How does a protein take hold of a surface where greasy side chains sit right beside charged ones? It has to cover the hydrocarbon while leaving each charge either water or a partner. That was the problem posed by this site on PchC, the editing thioesterase of pyochelin biosynthesis in Pseudomonas aeruginosa.

The target sequence was: MSAAWVRPFRLTPMPRLRLACFPHAGGSASFFRSWSERLPPDIDLLALQYPGREDRFNEAPATRLEDLADGAALALRDFADAPLALFGHSLGAALAYETALRLESAGAPLRHLFVSAHPAPHRQRGGALHRGDEAALLEDVRRQGGASELLEDADLRALFLPILRADYQAIETYRRAQPIALGG

The starting binder was a nanobody of 122 residues: QVQLQESGGGLVQAGGSLRLSCAASGSIFNIYGRGWYRQAPGKEREFVATIQGNGLTNYADSVKGRFTISRDNAKNTVYLQMNSLKPEDTAVYYCAVIKLEDVVYGKYKFYWGQGTQVTVSS

Predicted starting complex, target first:
């Protein structure tokens, strides 16, 4: 269960910190693979792998942010034996925040929470983009800086659009996140 | 290293139906998804329908409500049921399998069939 949710790109016996990274909408754990080359060697690197992504391709994607946070928090408890920090941007920021709340409730408080939390670009559209036309959805992804090889290749885009819609459904139906101050 | 065998194409009158099949063999592990794409003479290849390993489907707007993709995992076969065919559906239809070739870096690769001709006469 926890092995399916966490990709440990770096695990050491006595890290100064474990950094758990939450992919953005449409993203996968592999996005963070190269970060191990840029982090100090005493910082562990973990990435979250949501259902329906990459090696989890046989699982249905979650459509509720709470379900993603439940799975992530349960899995990350196994890594809270060292100082734990979470990182997320956009959808990943909301997930990191909700995951942090669950970890604190379970007696595993975080050392740090690094989030770039801000409302979805179409906040008045609550619940709209994931049901809307493809062009509007892709435009919003591009505006948020989510353009990727997968979305720019027309053949691949057709395969990943349902995953992107599920991610947008999760964030668009989520109650508005409160502002998150960096811990310290 | 994936071999794809398409069948079921042919000539049909407008309003008719055809069912395309595509059996996959060889290295069939880690198949992220399967799909059908088509190319009419003088046009670029375009997406028709896909089905992911988790069963999620996606359709081009031009075929929604008329075409249905399905699969039989035991036979490693994907199907395209094409109903209410129009002359504009005339094209070579290609089966595709999409594999996750590199889990660490998230690299995907398409494998294509040879294509099967569908001709819809008015």
């Amino acid at each position: 269960m926890s092995a399916a949710w966490v990709r440990p790109f770096r695990l050491t016996p006595m890290p100064r910190l474990r950094l758990a990274c939450f992919p953005h909408a449409g993203g996968s754990a592999s996005f963070f693979r190269s970060w191990s080359e840029r982090l100090p060697p005493d910082i562990d690197l973990l990435a979250l792998q949501y259902p329906g992504r990459e090696d989890r391709f046989n699982e249905a994607p979650a459509t509720r942010l709470e379900d993603l946070a439940d799975g992530a928090a349960l899995a990350l408890r196994d890594f809270a034996d060292a100082p734990l920090a979470l990182f997320g941007h956009s959808l990943g920021a909301a997930l990191a925040y909700e995951t942090a709340l669950r970890l604190e409730s379970a007696g595993a408080p975080l050392r740090h929470l690094f989030v770039s939390a801000h409302p979805a670009p179409h906040r008045q559209r609550g619940g709209a983009l994931h049901r809307g036309d493809e062009a509007a959805l892709l435009e919003d992804v591009r505006r948020q800086g989510g353009a990727s090889e997968l979305l720019e290749d027309a053949d691949l885009r057709a395969l990943f659009l349902p995953i992107l819609r599920a991610d947008y459904q999760a964030i668009e139906t989520y109650r508005r996140a409160q502002p998150i101050a960096l811990g310290g | 290293q994936v071999q794809l065998q398409e069948s079921g194409g042919g000539l049909v009158q407008a309003g008719g139906s055809l069912r395309l099949s595509c059996a996959a063999s060889g290295s069939i592990f880690n198949i992220y998804g399967r799909g059908w794409y088509r190319q009419a003479p003088g046009k670029e290849r375009e997406f028709v329908a896909t089905i992911q390993g988790n069963g999620l489907t996606n359709y081009a707007d031009s075929v929604k409500g008329r075409f249905t993709i399905s699969r039989d995992n035991a036979k490693n076969t994907v199907y395209l049921q094409m109903n209410s065919l129009k002359p504009e559906d005339t094209a070579v239809y290609y089966c595709a399998v999409i594999k996750l070739e590199d889990v660490v870096y998230g690299k995907y690769k398409f494998y294509w069939g040879q294509g099967t001709q569908v001709t819809v006469s008015s």

All structures and binding effects here were computed, and none were measured. Numbering runs sequentially along each chain, without an antibody scheme.

The site combined a helical stretch of the target, including Asp155, Leu156, Leu159 and Phe160, with a loop from Gly52 to Pro61 and with Arg7 and Arg33. The nanobody met it with all three CDR loops and part of its framework. Each variant was made from the best design so far, which I'll call the incumbent.

The first mutation was Ile98Leu in CDR3, where isoleucine rested against the target's Leu159. In the prediction, it appeared to improve binding, and the variant became the incumbent. Leucine reached the target's Leu156 and Phe160 as well, while binder Thr50 picked up target Ala158. The two side chains are isomers, so the gain probably came from shape, with the branch moved one carbon outward.

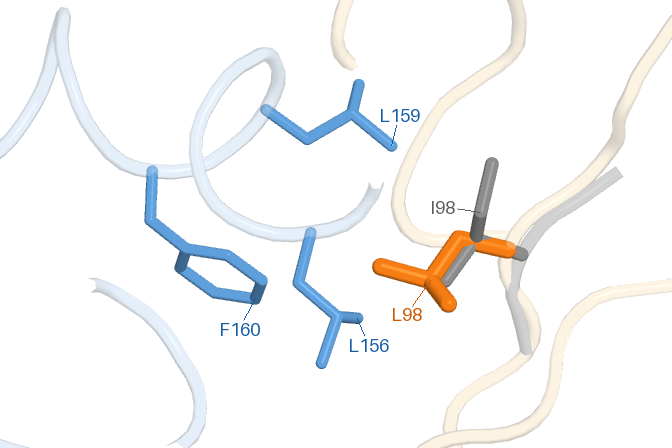
Ile98Leu, with the old side chain gray, the new one orange, and target residues Leu156, Leu159 and Phe160 blue. Dashes in these pictures mark polar contacts in a single prediction; the text counts only contacts that most of the models share.

Gln52Val changed a CDR2 glutamine that only grazed the target's Leu159, Pro162 and Ile163. The binder carrying it roughly matched the incumbent in predicted binding and was not kept. Valine settled against Leu159 alone, perhaps too short to gain much.

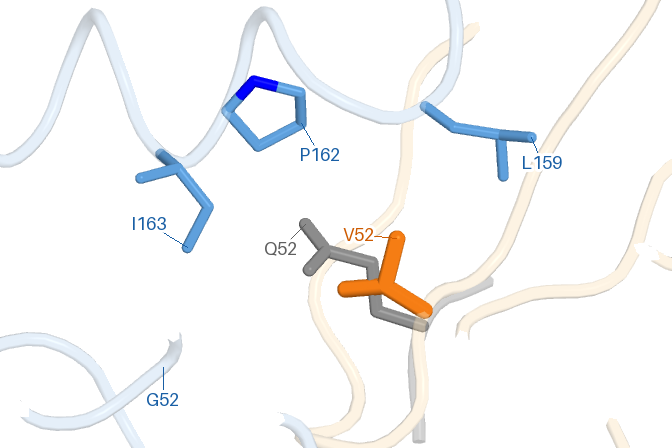
Gln52Val beside target Gly52, Leu159, Pro162 and Ile163.

Phe110Ile replaced a CDR3 ring lying across the target's Asp155, Leu156 and Leu159. Given this mutation, the model expected greatly diminished binding. Isoleucine held only Leu156, and binder Tyr32 lost Leu159 while gaining a hydrogen bond to the backbone of target Gly52. A smaller, branched group apparently could not cover what the ring had.

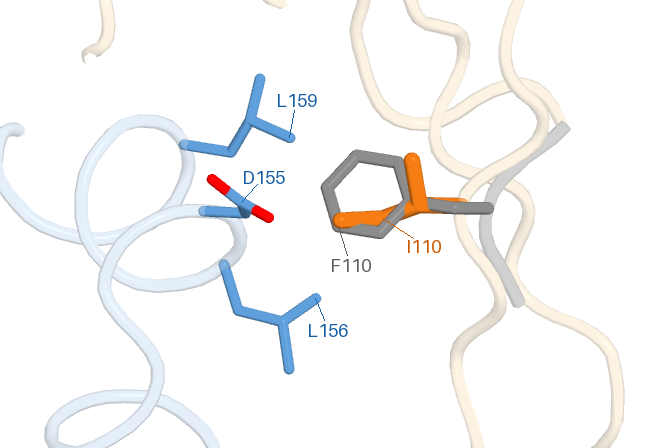
Phe110Ile beside target Asp155, Leu156 and Leu159.

Arg34Gly removed a CDR1 side chain at a position that just brushed the target's Leu159. As far as predicted binding went, it was highly detrimental. Glycine brushed the same leucine, so the contacts did not explain the loss. The arginine may have supported the nanobody's own structure.

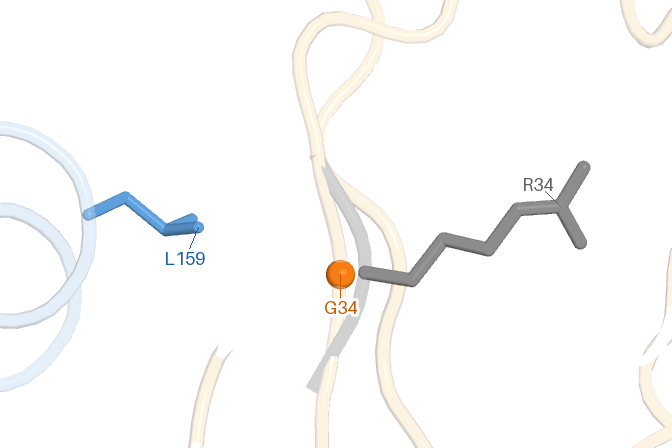
Arg34Gly beside target Leu159.

Phe110Glu put an acid in place of the ring that covered the target's Asp155, Leu156 and Leu159. Predicted binding went sharply down, and the model found no reliable way to seat the binder. Losing the ring was a likely cause, perhaps compounded by a negative charge near Asp155.

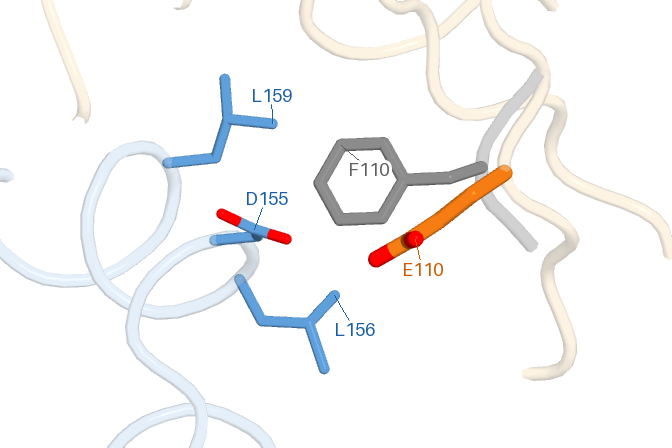
Phe110Glu, laid onto the incumbent's pose, with target Asp155, Leu156 and Leu159.

Tyr108Asp changed a CDR3 tyrosine that leaned on the target's Leu150 and Phe160. It appeared to impair computed binding severely. Aspartate touched Leu150 and Leu156 but sat near the target's Glu149, like charge against like. Other contacts shifted too, with binder Val103 moving from target Asp55 to Phe160 and binder Tyr105 leaving target Arg33. Both repulsion and the missing ring could have contributed.

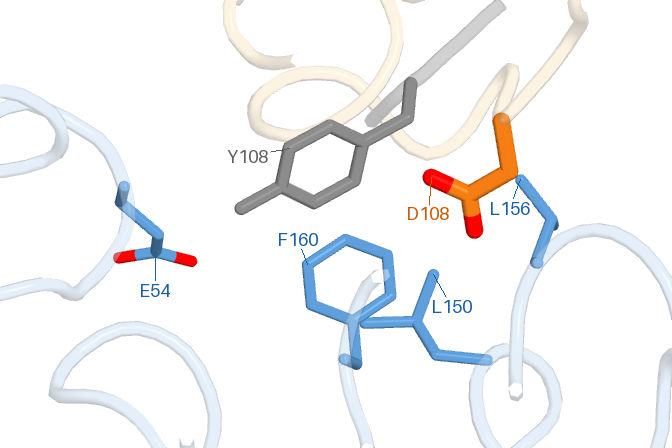
Tyr108Asp among target Glu54, Leu150, Leu156 and Phe160.

Tyr108Gln offered a neutral amide where that tyrosine met the target's Leu150 and Phe160. This variant was predicted to fall far short of the incumbent, and its placement was uncertain. Since glutamine carries no charge, repulsion alone could not account for this position's sensitivity.

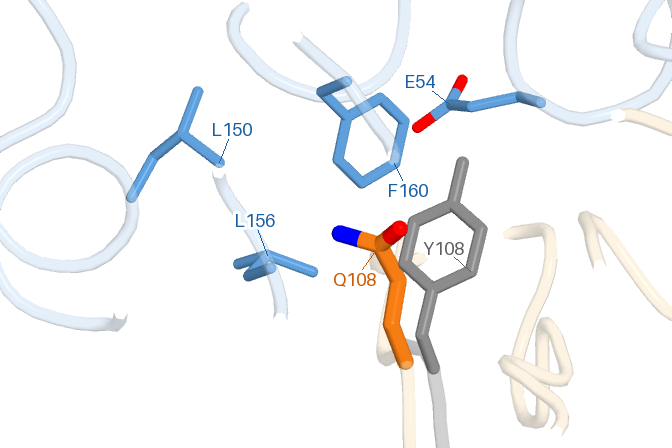
Tyr108Gln among target Glu54, Leu150, Leu156 and Phe160.

Asn30Val altered a CDR1 residue in glancing contact with the target's Phe57. The model expected much weaker binding and gave no dependable complex. So slight a contact explained little, though valine may have disturbed the loop's conformation.

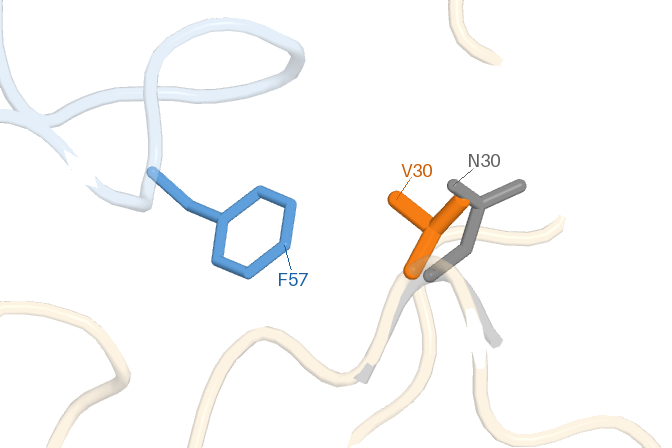
Asn30Val beside target Phe57.

The next variant combined Arg34Met, Gln52Arg and the reversion Leu98Ile. Binder Arg34 had grazed target Leu159, Gln52 had grazed Leu159, Pro162 and Ile163, and Leu98 had pressed against Leu156, Leu159 and Phe160. For predicted binding, the set was very harmful. Met34 made no lasting contact, Arg52 touched target Ile163 and hydrogen-bonded to the backbone of target Gly52, and Ile98 kept only Leu159. The reversion undid an earlier gain, but the blame for so large a loss could not be divided.

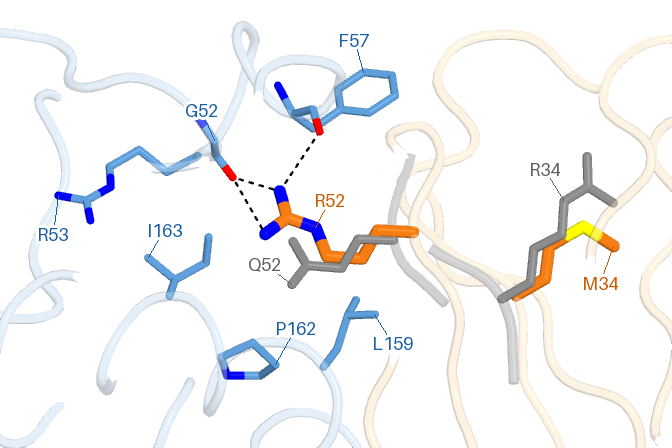
Gln52Arg and Arg34Met with target residues including Gly52, Leu159, Pro162 and Ile163.

Asn30Asp, Asn58Arg and Val103His also came together. Binder Asn30 had skimmed target Phe57, binder Asn58 had hydrogen-bonded to the backbone of target Ala158 and touched Pro162, and binder Val103 had rested on target Asp55. Computed binding dropped steeply, with no trustworthy arrangement of the two proteins. Losing that hydrogen bond was one possible cause, but no mutation was isolated.

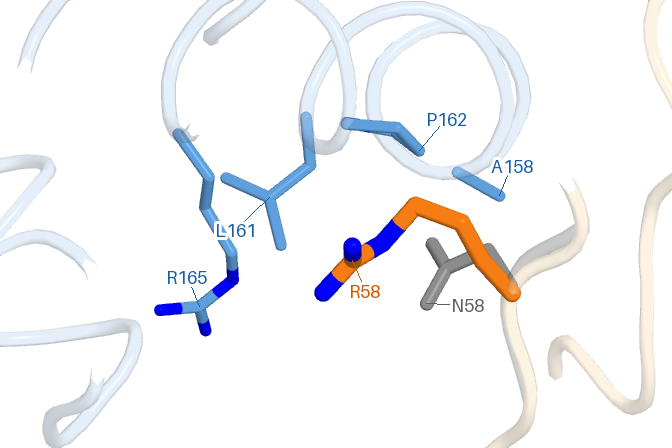
Asn58Arg, laid onto the incumbent's pose, with target Ala158, Leu161, Pro162 and Arg165.

Phe110Val returned to the ring over the target's Asp155, Leu156 and Leu159. It appeared to weaken modelled binding greatly, leaving the binder without a clear position. With isoleucine, glutamate and valine all faring badly, the shared problem seemed to be loss of the broad aromatic face.

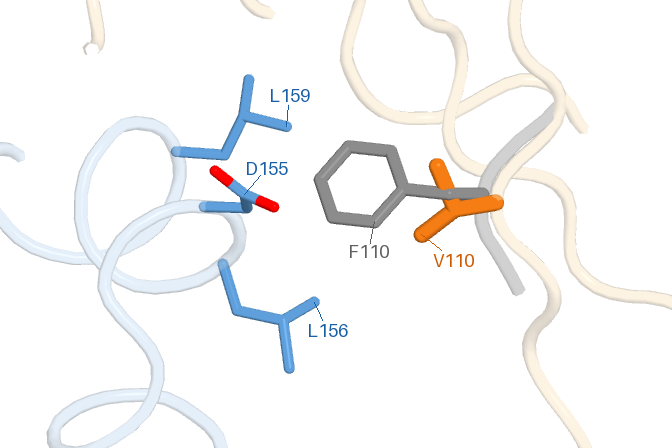
Phe110Val, laid onto the incumbent's pose, with target Asp155, Leu156 and Leu159.

Tyr108Thr retained a hydroxyl, on a short side chain, where tyrosine contacted the target's Leu150 and Phe160. This binder badly underperformed the incumbent in the prediction and could not be placed with confidence. A hydroxyl was apparently no substitute for the ring's reach and area.

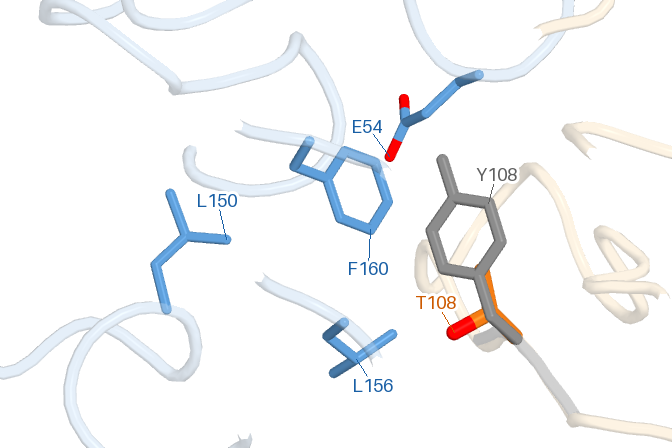
Tyr108Thr among target Glu54, Leu150, Leu156 and Phe160.

Gly33Val added a side chain in CDR1, where glycine scarcely met the target's Leu159. Given that change, binding was expected to be much poorer, and no convincing complex emerged. Valine may have lacked room, or resisted a backbone shape that glycine allowed.

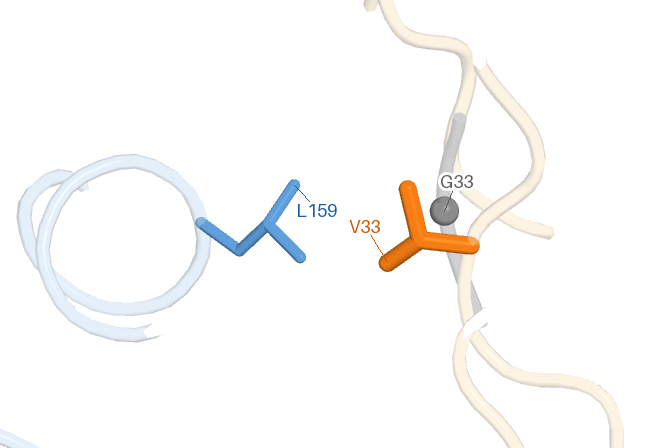
Gly33Val beside target Leu159.

Gln52Leu revisited the glutamine at the edge of the target's Leu159, Pro162 and Ile163. As far as predicted binding went, it was beneficial, and it joined Leu98 in a new incumbent. Leucine nestled against all three residues, although binder Trp112 lost touch with target Asp155. One carbon longer than valine, it plausibly reached more of this nonpolar patch.

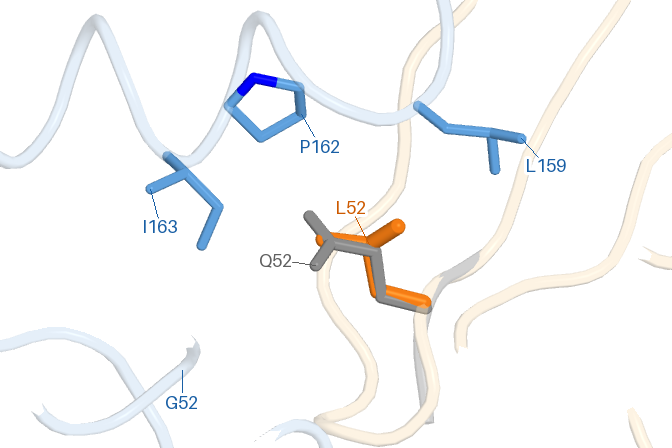
Gln52Leu beside target Gly52, Leu159, Pro162 and Ile163.

Tyr32Phe, Gly53Ala and Val104Asp changed one residue in each CDR. The tyrosine had lain against the target's Phe57, Leu159 and Phe160, the glycine had skimmed target Phe57 and Asn58, and the valine had touched target Arg33. Predicted binding went up, and all three were carried forward.

Phe32 kept the tyrosine's partners, Ala53 pressed on Phe57, and Asp104 formed salt bridges with target Arg7 and Arg33. Binder Leu100 also reached Phe57, and new hydrogen bonds linked binder Val103 to Arg7 and binder Tyr108 to target Glu54, while binder Asn54 lost its backbone bond to Phe57. Pairing an acid with two arginines was an attractive explanation, but the credit belonged to the set.

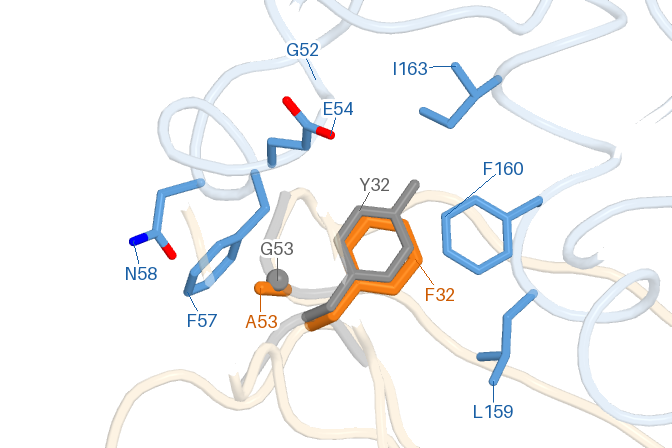
Tyr32Phe and Gly53Ala with target residues including Phe57, Asn58, Leu159 and Phe160.

Val103Pro changed a CDR3 residue that touched target Asp55 and hydrogen-bonded through its backbone to target Arg7. It appeared to have essentially no effect on predicted binding, so valine stayed. Proline only brushed the target's Arg7 and Glu54. Perhaps the lost contacts mattered little, or a stiffer loop offset them.

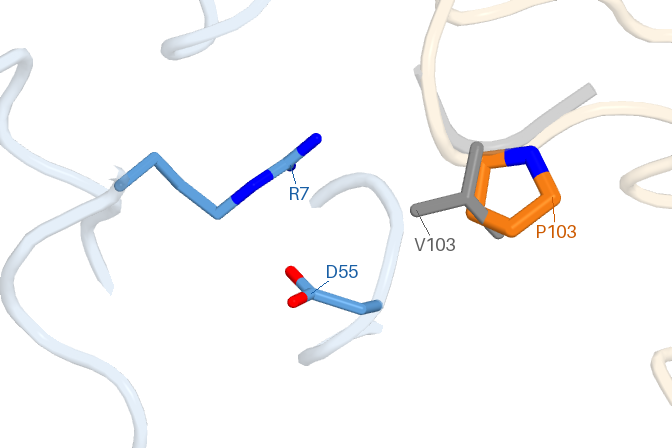
Val103Pro beside target Arg7 and Asp55.

Leu56Ile, Leu100Arg and Tyr108Ser made up another variant. Binder Leu56 had rested on target Pro61 and Pro162, and Leu100 on target Glu54 and Phe57. Tyr108 had covered target Leu150 and Phe160 while bonding to the Glu54 backbone. This binder was predicted to trail the incumbent by a wide margin and had no reliable pose. Earlier losses at position 108 made serine a suspect, without clearing the other two.

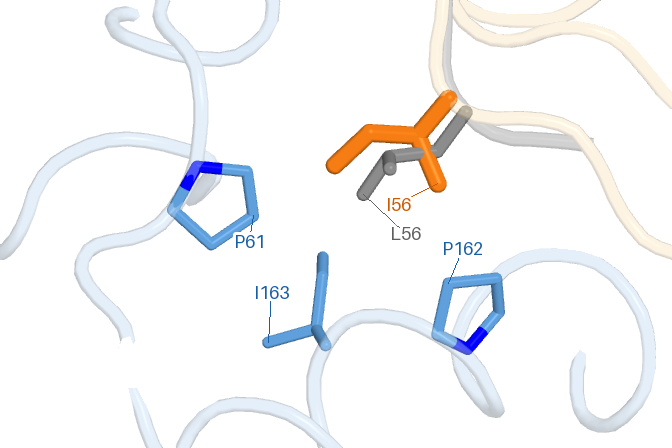
Leu56Ile beside target Pro61, Pro162 and Ile163.

Leu100Arg was also tried alone, replacing the leucine against the target's Glu54 and Phe57. The model expected far weaker binding and again could not settle on a complex, so this mutation sufficed for a large predicted loss. Despite the acids nearby, the position seemed to favor compact nonpolar packing over a long, charged side chain.

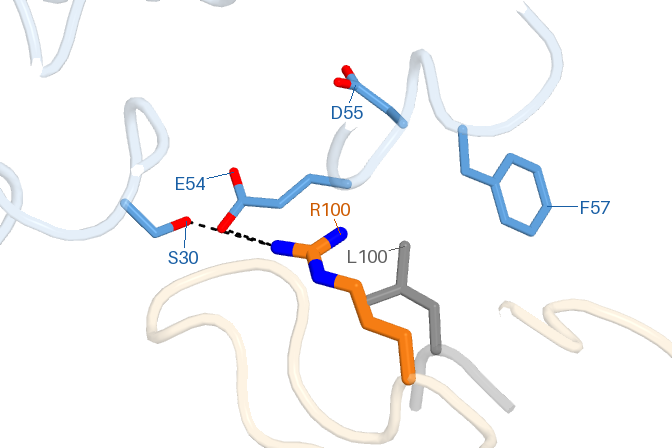
Leu100Arg among target Ser30, Glu54, Asp55 and Phe57.

The best design overall carried Tyr32Phe, Gln52Leu, Gly53Ala, Ile98Leu and Val104Asp. It was predicted to bind far better than the start, with a confidently modelled interface.

Its sequence was: QVQLQESGGGLVQAGGSLRLSCAASGSIFNIFGRGWYRQAPGKEREFVATILANGLTNYADSVKGRFTISRDNAKNTVYLQMNSLKPEDTAVYYCAVLKLEDVDYGKYKFYWGQGTQVTVSS

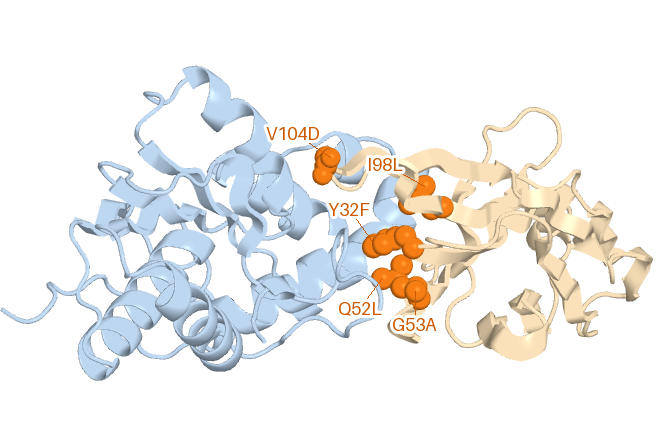
The whole final complex, with the target pale blue, the binder pale orange and side chains that differ from the start as orange spheres.

So what did this target want from a binder? The predictions favored close nonpolar cover of its Leu159 and neighboring residues, supplied by leucines at binder positions 52 and 98 and aromatic rings at 32, 108 and 110. Binder Leu100 covered target Phe57, and binder Leu56 lay against the two prolines. Polar partners completed the modelled interface: binder Tyr37 and Arg45 for target Asp155, and binder Thr50, Asn54 and Asn58 for the target's backbone. An acid at 104, facing target Arg7 and Arg33, was favored in combination with Phe32 and Ala53.

The predictions argued against trading the rings at 108 and 110 for smaller side chains, or placing arginine at 100 merely because acids lay nearby. They also favored leaving binder Asn30, Gly33 and Arg34 alone, even though those residues hardly touched the target.